# Side chains and backbone at the interface of an AmpD minibinder

The site on AmpD, a 1,6-anhydro-N-acetylmuramyl-L-alanine amidase from Gammaproteobacteria, poses a problem of mixed chemistry. Hydrophobic side chains lie among charges of both signs and exposed loop backbone, so a binder has to cover greasy surface without stranding polar groups. The candidates here are variants of a 76-residue minibinder. None has been made or assayed, and all structures and effects on binding are predictions.

Target sequence: MLISNHILDSAKLVRSPNYSERINDYDIRLIVIHCISLPPKIYGNSYIEDFFCNKLNTNDHEYFREIKDLRVSSHVLIKRSGEIIQFVPFNKKAWHAGLSSFKNEENCNEFSIGIELEGYHTEKYTNNQYESLVEVSKALINNYRDLNKDNIVGHSDISPERKEDPGKYFEWSYYLERL

Starting binder: IDIPDPNSRLVFAARTKRGRLTVRVYQNKRGRWVAEVTLLGLDMGADALYQAMLRSDDEDDVTARAKARFEEVKAR

In silico complex, binder last:
């Protein structure tokens, strides 16, 4: 899997409008692993894609009314099947981290890549998701000189006590050993 | 992604000249009450112009303190 013009060559491209310019577009030195499911714990639909593209239908679930006004995105989503969807070029700032800190630097969106796993923080992830995550992560590390496997964290690591994802069932050792 | 806790309640909201100001209240895993006070800009960014986390053992206390903070930020 290769990166060309900050886009994965083997991912489905679904362009999100929810991005901005990085202050320094070469400053890519952190990968943040998240999870998401809409509604919570429900998989195999297109609501996440709709949400990142401001197309979420609030009549489909009560929870969607609570989040409809948020403007958020990740760079990449990995579905339960291992399908890889990219929303934002890696040189652009996706809006995934919120209030965050890494090594005393705030606003982690500015220098990071956001990867969402379709899932929930109390549940395991699929083997296909780990295979796809390893492929994406290798492509990122090979293309961006300031990324390495020591600069990969969970959302809960940069937003402790505020965020739970990817949760305790995410197999960090299994993932990192394959990079 | 930074989305609200599904169990949180939106207790205060206002449109301000700087953006949308909200307060959400929830109980964390350790049983403490948390109020998130957030000001998001009017543009398309998800970057918070202001954010504060207030904590208390008492829901009414954290909500009252969050209301005071909400009014302070709204007045800026």

The binder's N-terminal residues sit against target H34, F51, F52 and H96, while a later loop meets target K93 and W95. Each mutation below is in the binder and is applied to the best design so far.

## 1. G45->S

Binder G45, in a loop, only grazes target W95. With serine here, computed binding goes up sharply, and the mutation is carried forward. S45 rests against the tryptophan, and neighboring binder M44 gains contact with target D69 and a backbone hydrogen bond to target R71. Serine probably supplies a little packing surface while steadying a flexible loop.

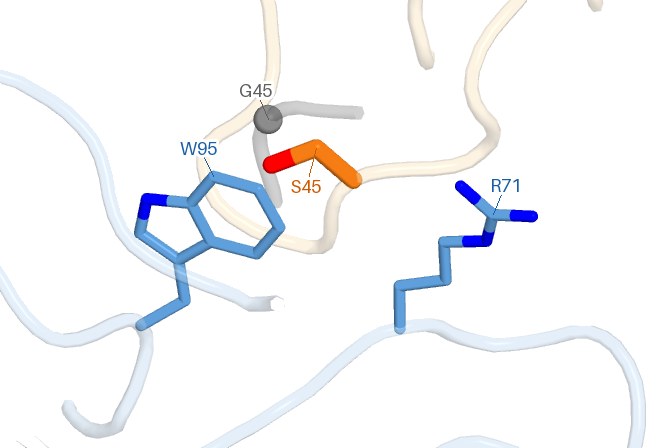
G45->S beside target R71 and W95, with the old side chain gray, the new one orange and target residues blue. The close-ups each come from a single predicted structure, whose polar contacts are dashed; the text goes by what most predictions agree on, which may be fewer bonds.

## 2. I3->E and D47->H

Binder I3, in the N-terminal segment, lies against target F51, Y63, I67 and L70. Loop residue D47 forms a salt bridge with target K93, hydrogen-bonds to N109 and touches W95. The calculation strongly disfavors the pair, and no reliable bound arrangement emerges. Putting a charge in a hydrophobic patch or removing the lysine's partner could each be responsible.

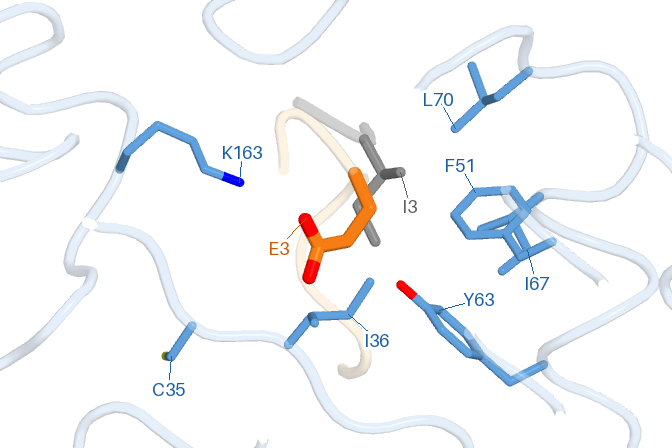
I3->E among target F51, Y63, I67 and L70.

## 3. I1->M and D2->F

At the binder's tip, I1 nestles among target I36, F52, V72, S73 and H96, while D2 pairs with target R162 and bonds to the H96 backbone. Computed binding drops steeply. The binder can no longer be placed with confidence, perhaps because it gives up a branched side chain and a charge pair at once.

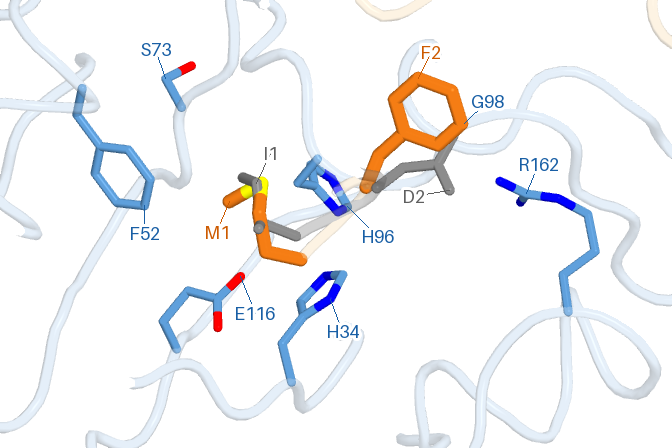
I1->M and D2->F near target F52, H96 and R162.

## 4. K29->N and A46->R

Both positions are in binder loops: K29 brushes target E164, and A46 touches target L70 and shares a backbone hydrogen bond with R71. This variant is heavily disfavored, and its placement is uncertain. An arginine so near target R71 may bring crowding and repulsion, although the asparagine could also contribute.

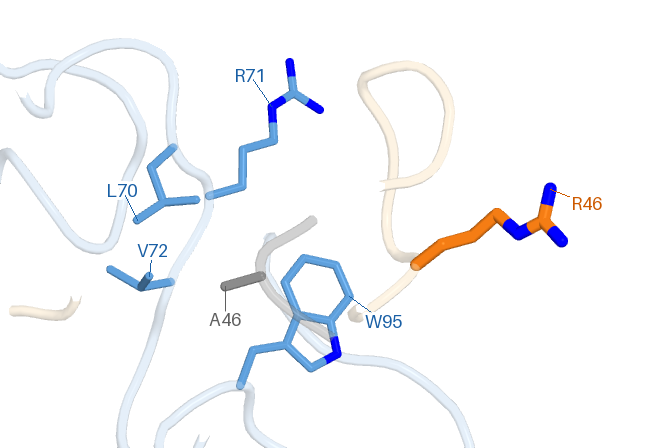
A46->R laid onto the earlier design's pose, near target L70, R71, V72 and W95.

## 5. M44->G

Binder loop residue M44 leans on target D69 and bonds backbone to backbone with R71. Computed binding goes down with glycine. G44 makes only glancing contact with either residue, and binder A46 leaves target L70. The likely cost is lost packing together with a looser loop.

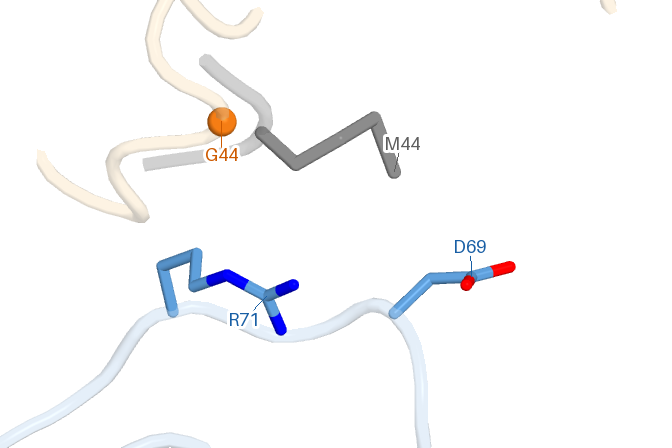
M44->G beside target D69 and R71.

## 6. M44->K

The same methionine, the partner of target D69 and R71, now becomes lysine. The calculation disfavors this by a wide margin. K44 forms no salt bridge with D69 and merely skims target W95, and binder positions 44 and 46 both lose their backbone bonds to R71. A long side chain alone appears insufficient to hold this loop in place.

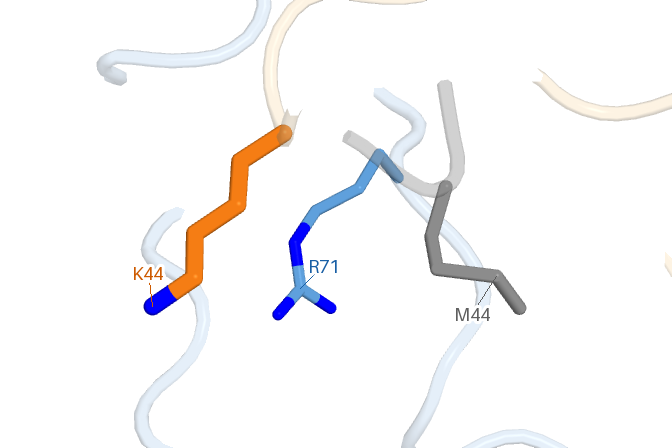
M44->K near target R71, with the old binder laid onto the new pose.

## 7. I1->F and A52->R

Binder I1 fills the pocket around target I36, F52 and V72, and its backbone bonds to H34, E116 and K163. A52, on the binder's fourth strand, scarcely reaches target L99. Together the mutations send computed binding far down. F1 picks up target F51 but loses F52, S73, H96 and the H34 bond, while R52 gains nothing. The ring may fit poorly, but this variant cannot apportion the loss.

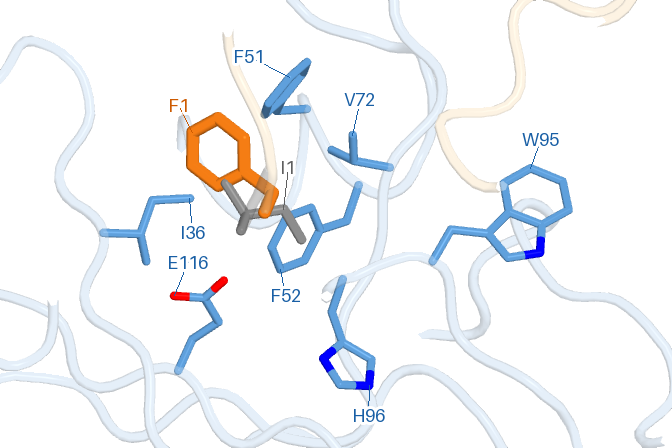
I1->F among target I36, F51, F52 and V72.

## 8. D43->L

Binder loop residue D43 makes a hydrogen bond through its backbone to target R71. Leucine is strongly disfavored. It hardly meets R71, and binder M44 and A46 lose their packing on target D69 and L70. The aspartate may support the loop's shape, or its charge may suit the nearby arginine.

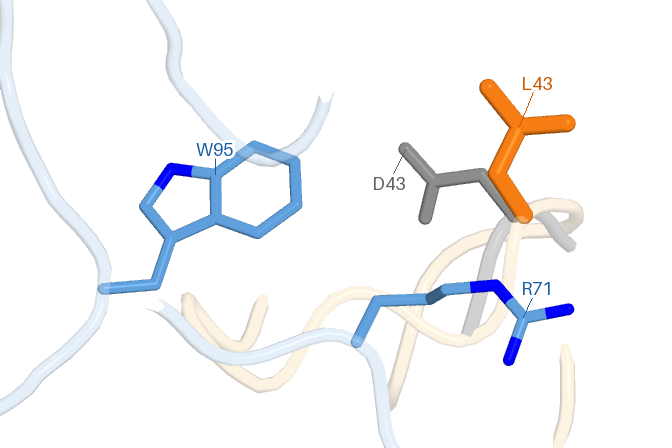
D43->L near target R71 and W95.

## 9. A52->L

This mutation changes only the binder's strand residue A52, which has marginal contact with target L99. Computed binding falls a long way. L52 finds no lasting partner, while binder N28 loses its bond to target E161 and binder E36 its salt bridge to target R162. Local contacts do not explain the loss, though added bulk may shift how the sheet sits.

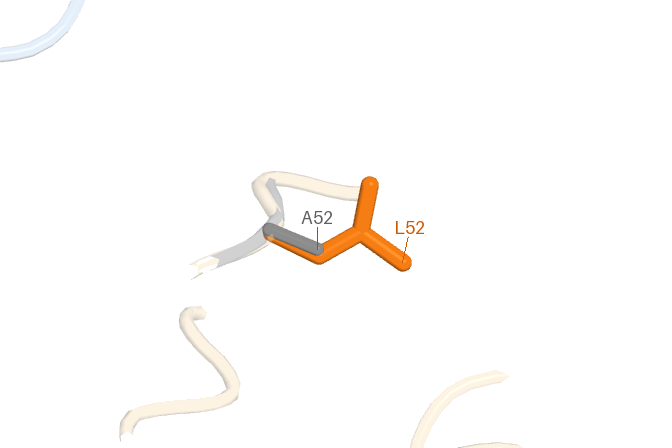
A52->L with the old binder laid onto the new pose and no target residue close enough to draw.

## 10. I1->N and A46->Y

Binder I1 occupies its largely hydrophobic pocket, and A46 lies along target L70 and R71. The result is a large drop in computed binding. Yet N1 adds hydrogen bonds to target C35, H155 and D165, and Y46 adds packing on target V72 and G98. These may not repay the lost contact with target F52 and H96, or the tyrosine may disturb its loop, where binder D47 loses packing on target K93 and W95.

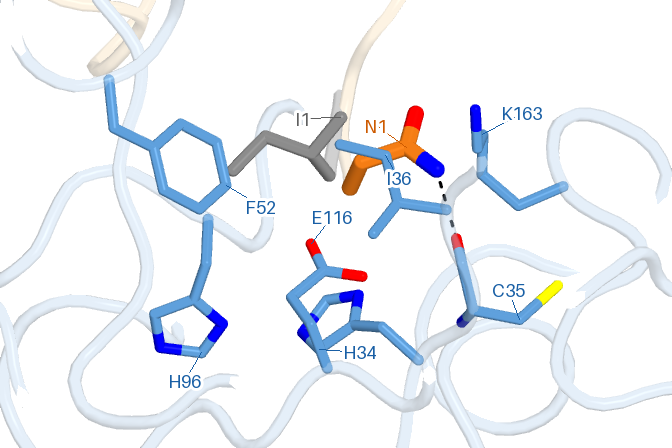
I1->N among target H34, C35, I36, E116 and K163.

## 11. V34->I and A46->G

V34, on the binder's third strand, has no persistent target contact, while A46 touches target L70 and bonds to the R71 backbone. The calculation favors this variant, and both mutations are kept. I34 still has no steady partner, and G46 retains the backbone bond without the L70 contact. Elsewhere, binder R55 reaches target E161. Glycine may ease the loop's geometry, or isoleucine may improve the binder's own packing; their effects cannot be separated.

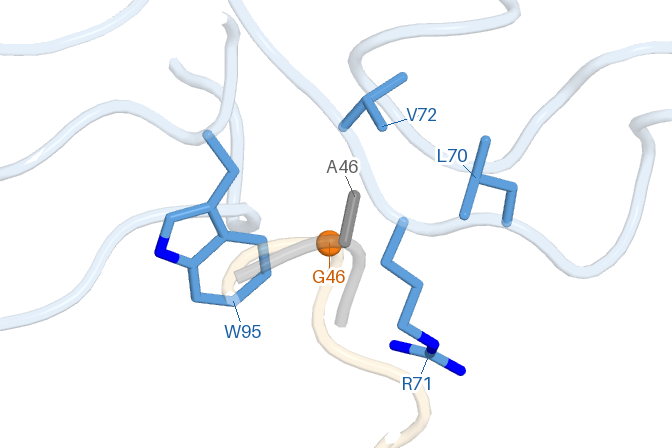
A46->G beside target L70, R71, V72 and W95.

## 12. D2->V

Near the binder's N-terminus, D2 bonds to the backbone of target H96, lies over A97 and G98, and forms a salt bridge with R162. Computed binding goes down sharply. V2 only rests against R162, and the H96 backbone bond passes to binder I1. Losing the charge pair probably unsettles the alignment of the tip.

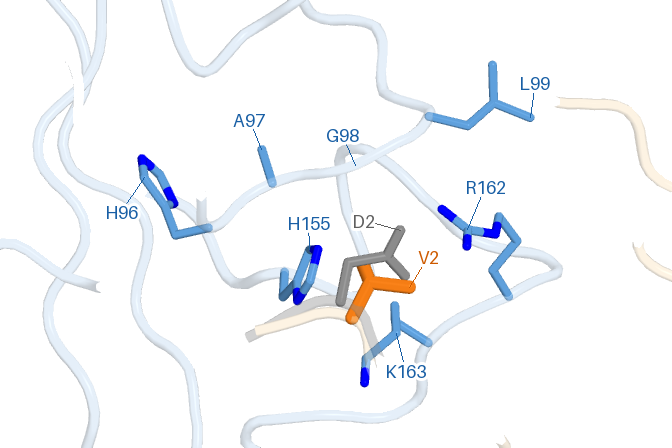
D2->V near target H96, A97, G98 and R162.

## 13. D2->Y

Tyrosine replaces the same aspartate between target H96 and R162. It is heavily disfavored by the calculation. Y2 keeps the H96 backbone bond and touches R162, but the salt bridge and the contacts with target A97 and G98 are gone. Taken with valine, this suggests that the position needs a compact, negatively charged side chain.

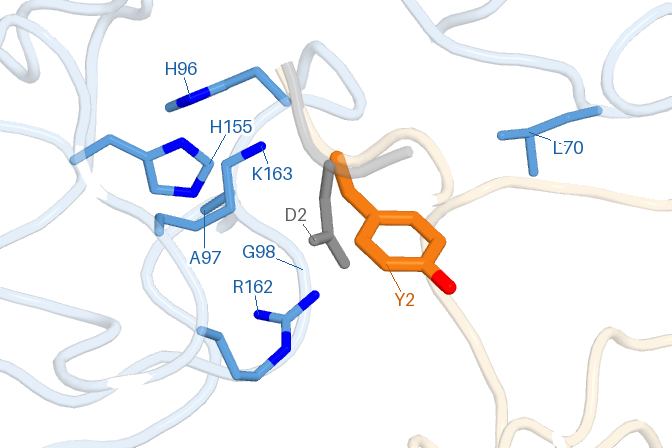
D2->Y near target H96, G98, R162 and K163.

## 14. D47->Y

Binder loop residue D47 pairs with target K93, hydrogen-bonds to N109 and sits against W95. With tyrosine, computed binding declines steeply. Y47 holds no stable contact, and binder G46 loses its backbone bond to target R71. The small carboxylate seems to fasten this end of the loop in a way that a ring cannot.

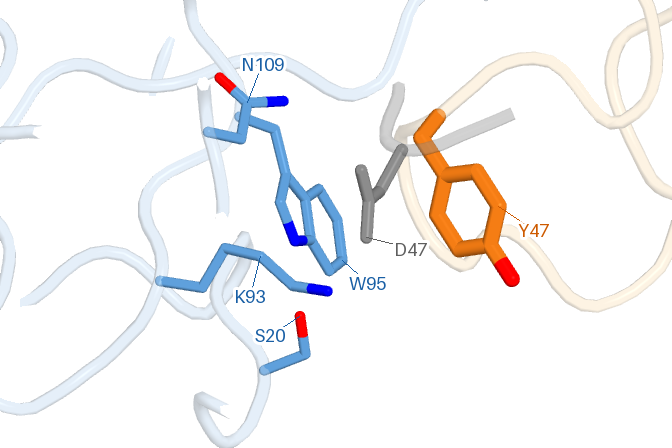
D47->Y near target S20, K93, W95 and N109.

## 15. K29->S

In the best design so far, binder loop residue K29 lies against target E164 without a salt bridge. Computed binding goes up with serine, which is carried forward. S29 hydrogen-bonds to E164, while binder I3 regains a backbone bond to target K163 and binder P4 its contact with target I67. A short hydroxyl side chain may engage the glutamate at less cost than ordering a flexible lysine.

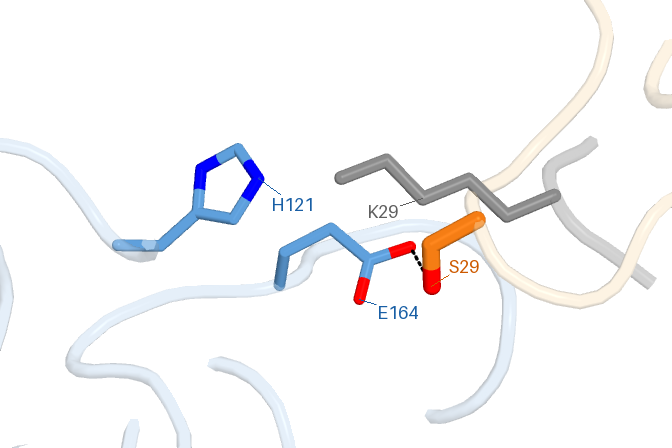
K29->S beside target H121 and E164.

## 16. I1->F

Phenylalanine now comes alone, replacing the terminal isoleucine that contacts target I36, F52, V72, S73 and H96. The calculation disfavors it. F1 preserves the backbone bonds to target H34 and E116 and adds packing on F51 and E116, but gives up S73 and H96. Shape appears to matter more than size here. The loss is milder than in variant 7, hinting that A52->R contributes there, although the parent designs differ.

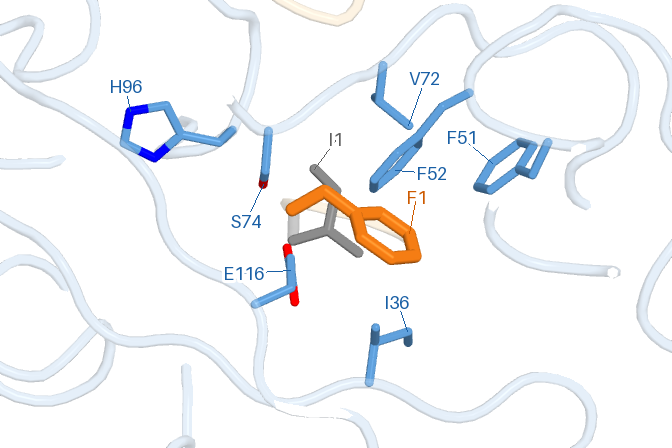
I1->F among target I36, F51, F52, V72 and H96.

## 17. M44->I

Binder M44, still touching target D69 and bonded to the R71 backbone, becomes isoleucine. Computed binding goes down. I44 lies against R71 but keeps neither original interaction, and binder D47 slips off target W95. As with glycine and lysine, the backbone bond disappears, suggesting that an unbranched, nonpolar side chain helps position this loop.

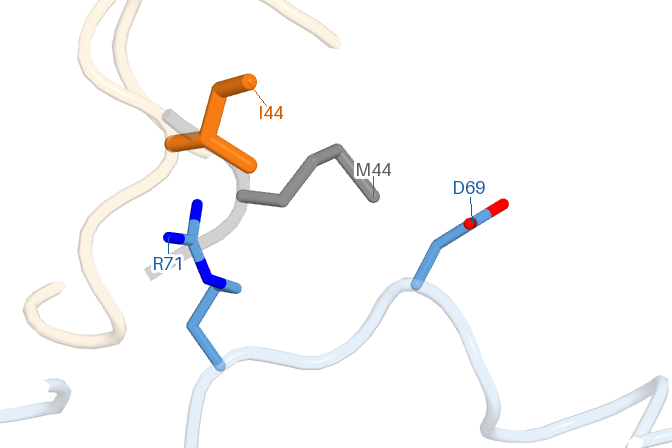
M44->I beside target D69 and R71.

## What the target wants from a binder

The best design overall is variant 15, which carries G45->S, V34->I, A46->G and K29->S. Its computed binding is far above that of the start, and its interface is predicted with confidence.

Final binder: IDIPDPNSRLVFAARTKRGRLTVRVYQNSRGRWIAEVTLLGLDMSGDALYQAMLRSDDEDDVTARAKARFEEVKAR

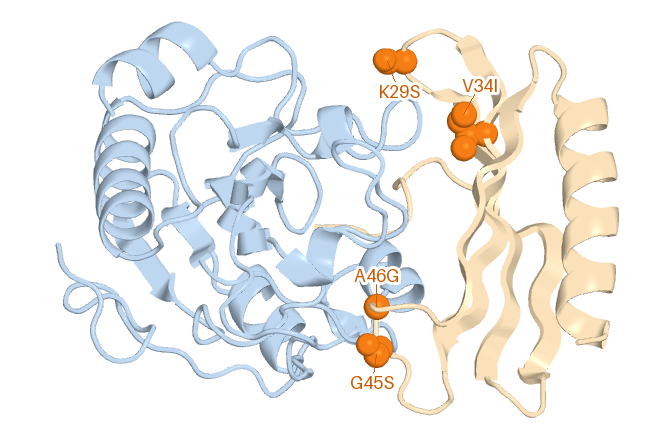
The final complex, with the target pale blue, the binder pale orange and side chains that differ from the start as orange spheres.

The predictions favor an N-terminal anchor with a branched aliphatic residue at binder position 1, an aspartate at 2 facing target R162 and K163, and probably a hydrophobic residue at 3 against target F51, Y63 and L70.

They also favor a second anchor in the binder loop from 43 to 47, which pairs its backbone with target R71. The preferred residues are aspartate at 43, methionine at 44, serine at 45 against target W95, and aspartate at 47 for target K93 and N109. A small residue seems to suit 46, although that position only ever changes alongside another. Beyond these anchors, the calculation prefers serine at binder position 29, bonding to target E164, and alanine at 52.

The changes to avoid, on these predictions, are replacing the anchoring aspartates with hydrophobic or aromatic residues, putting a ring at position 1, adding bulk at 52, and disturbing the backbone bonds to target R71. Added contacts do not by themselves raise computed binding when they come at the expense of an anchor's fit.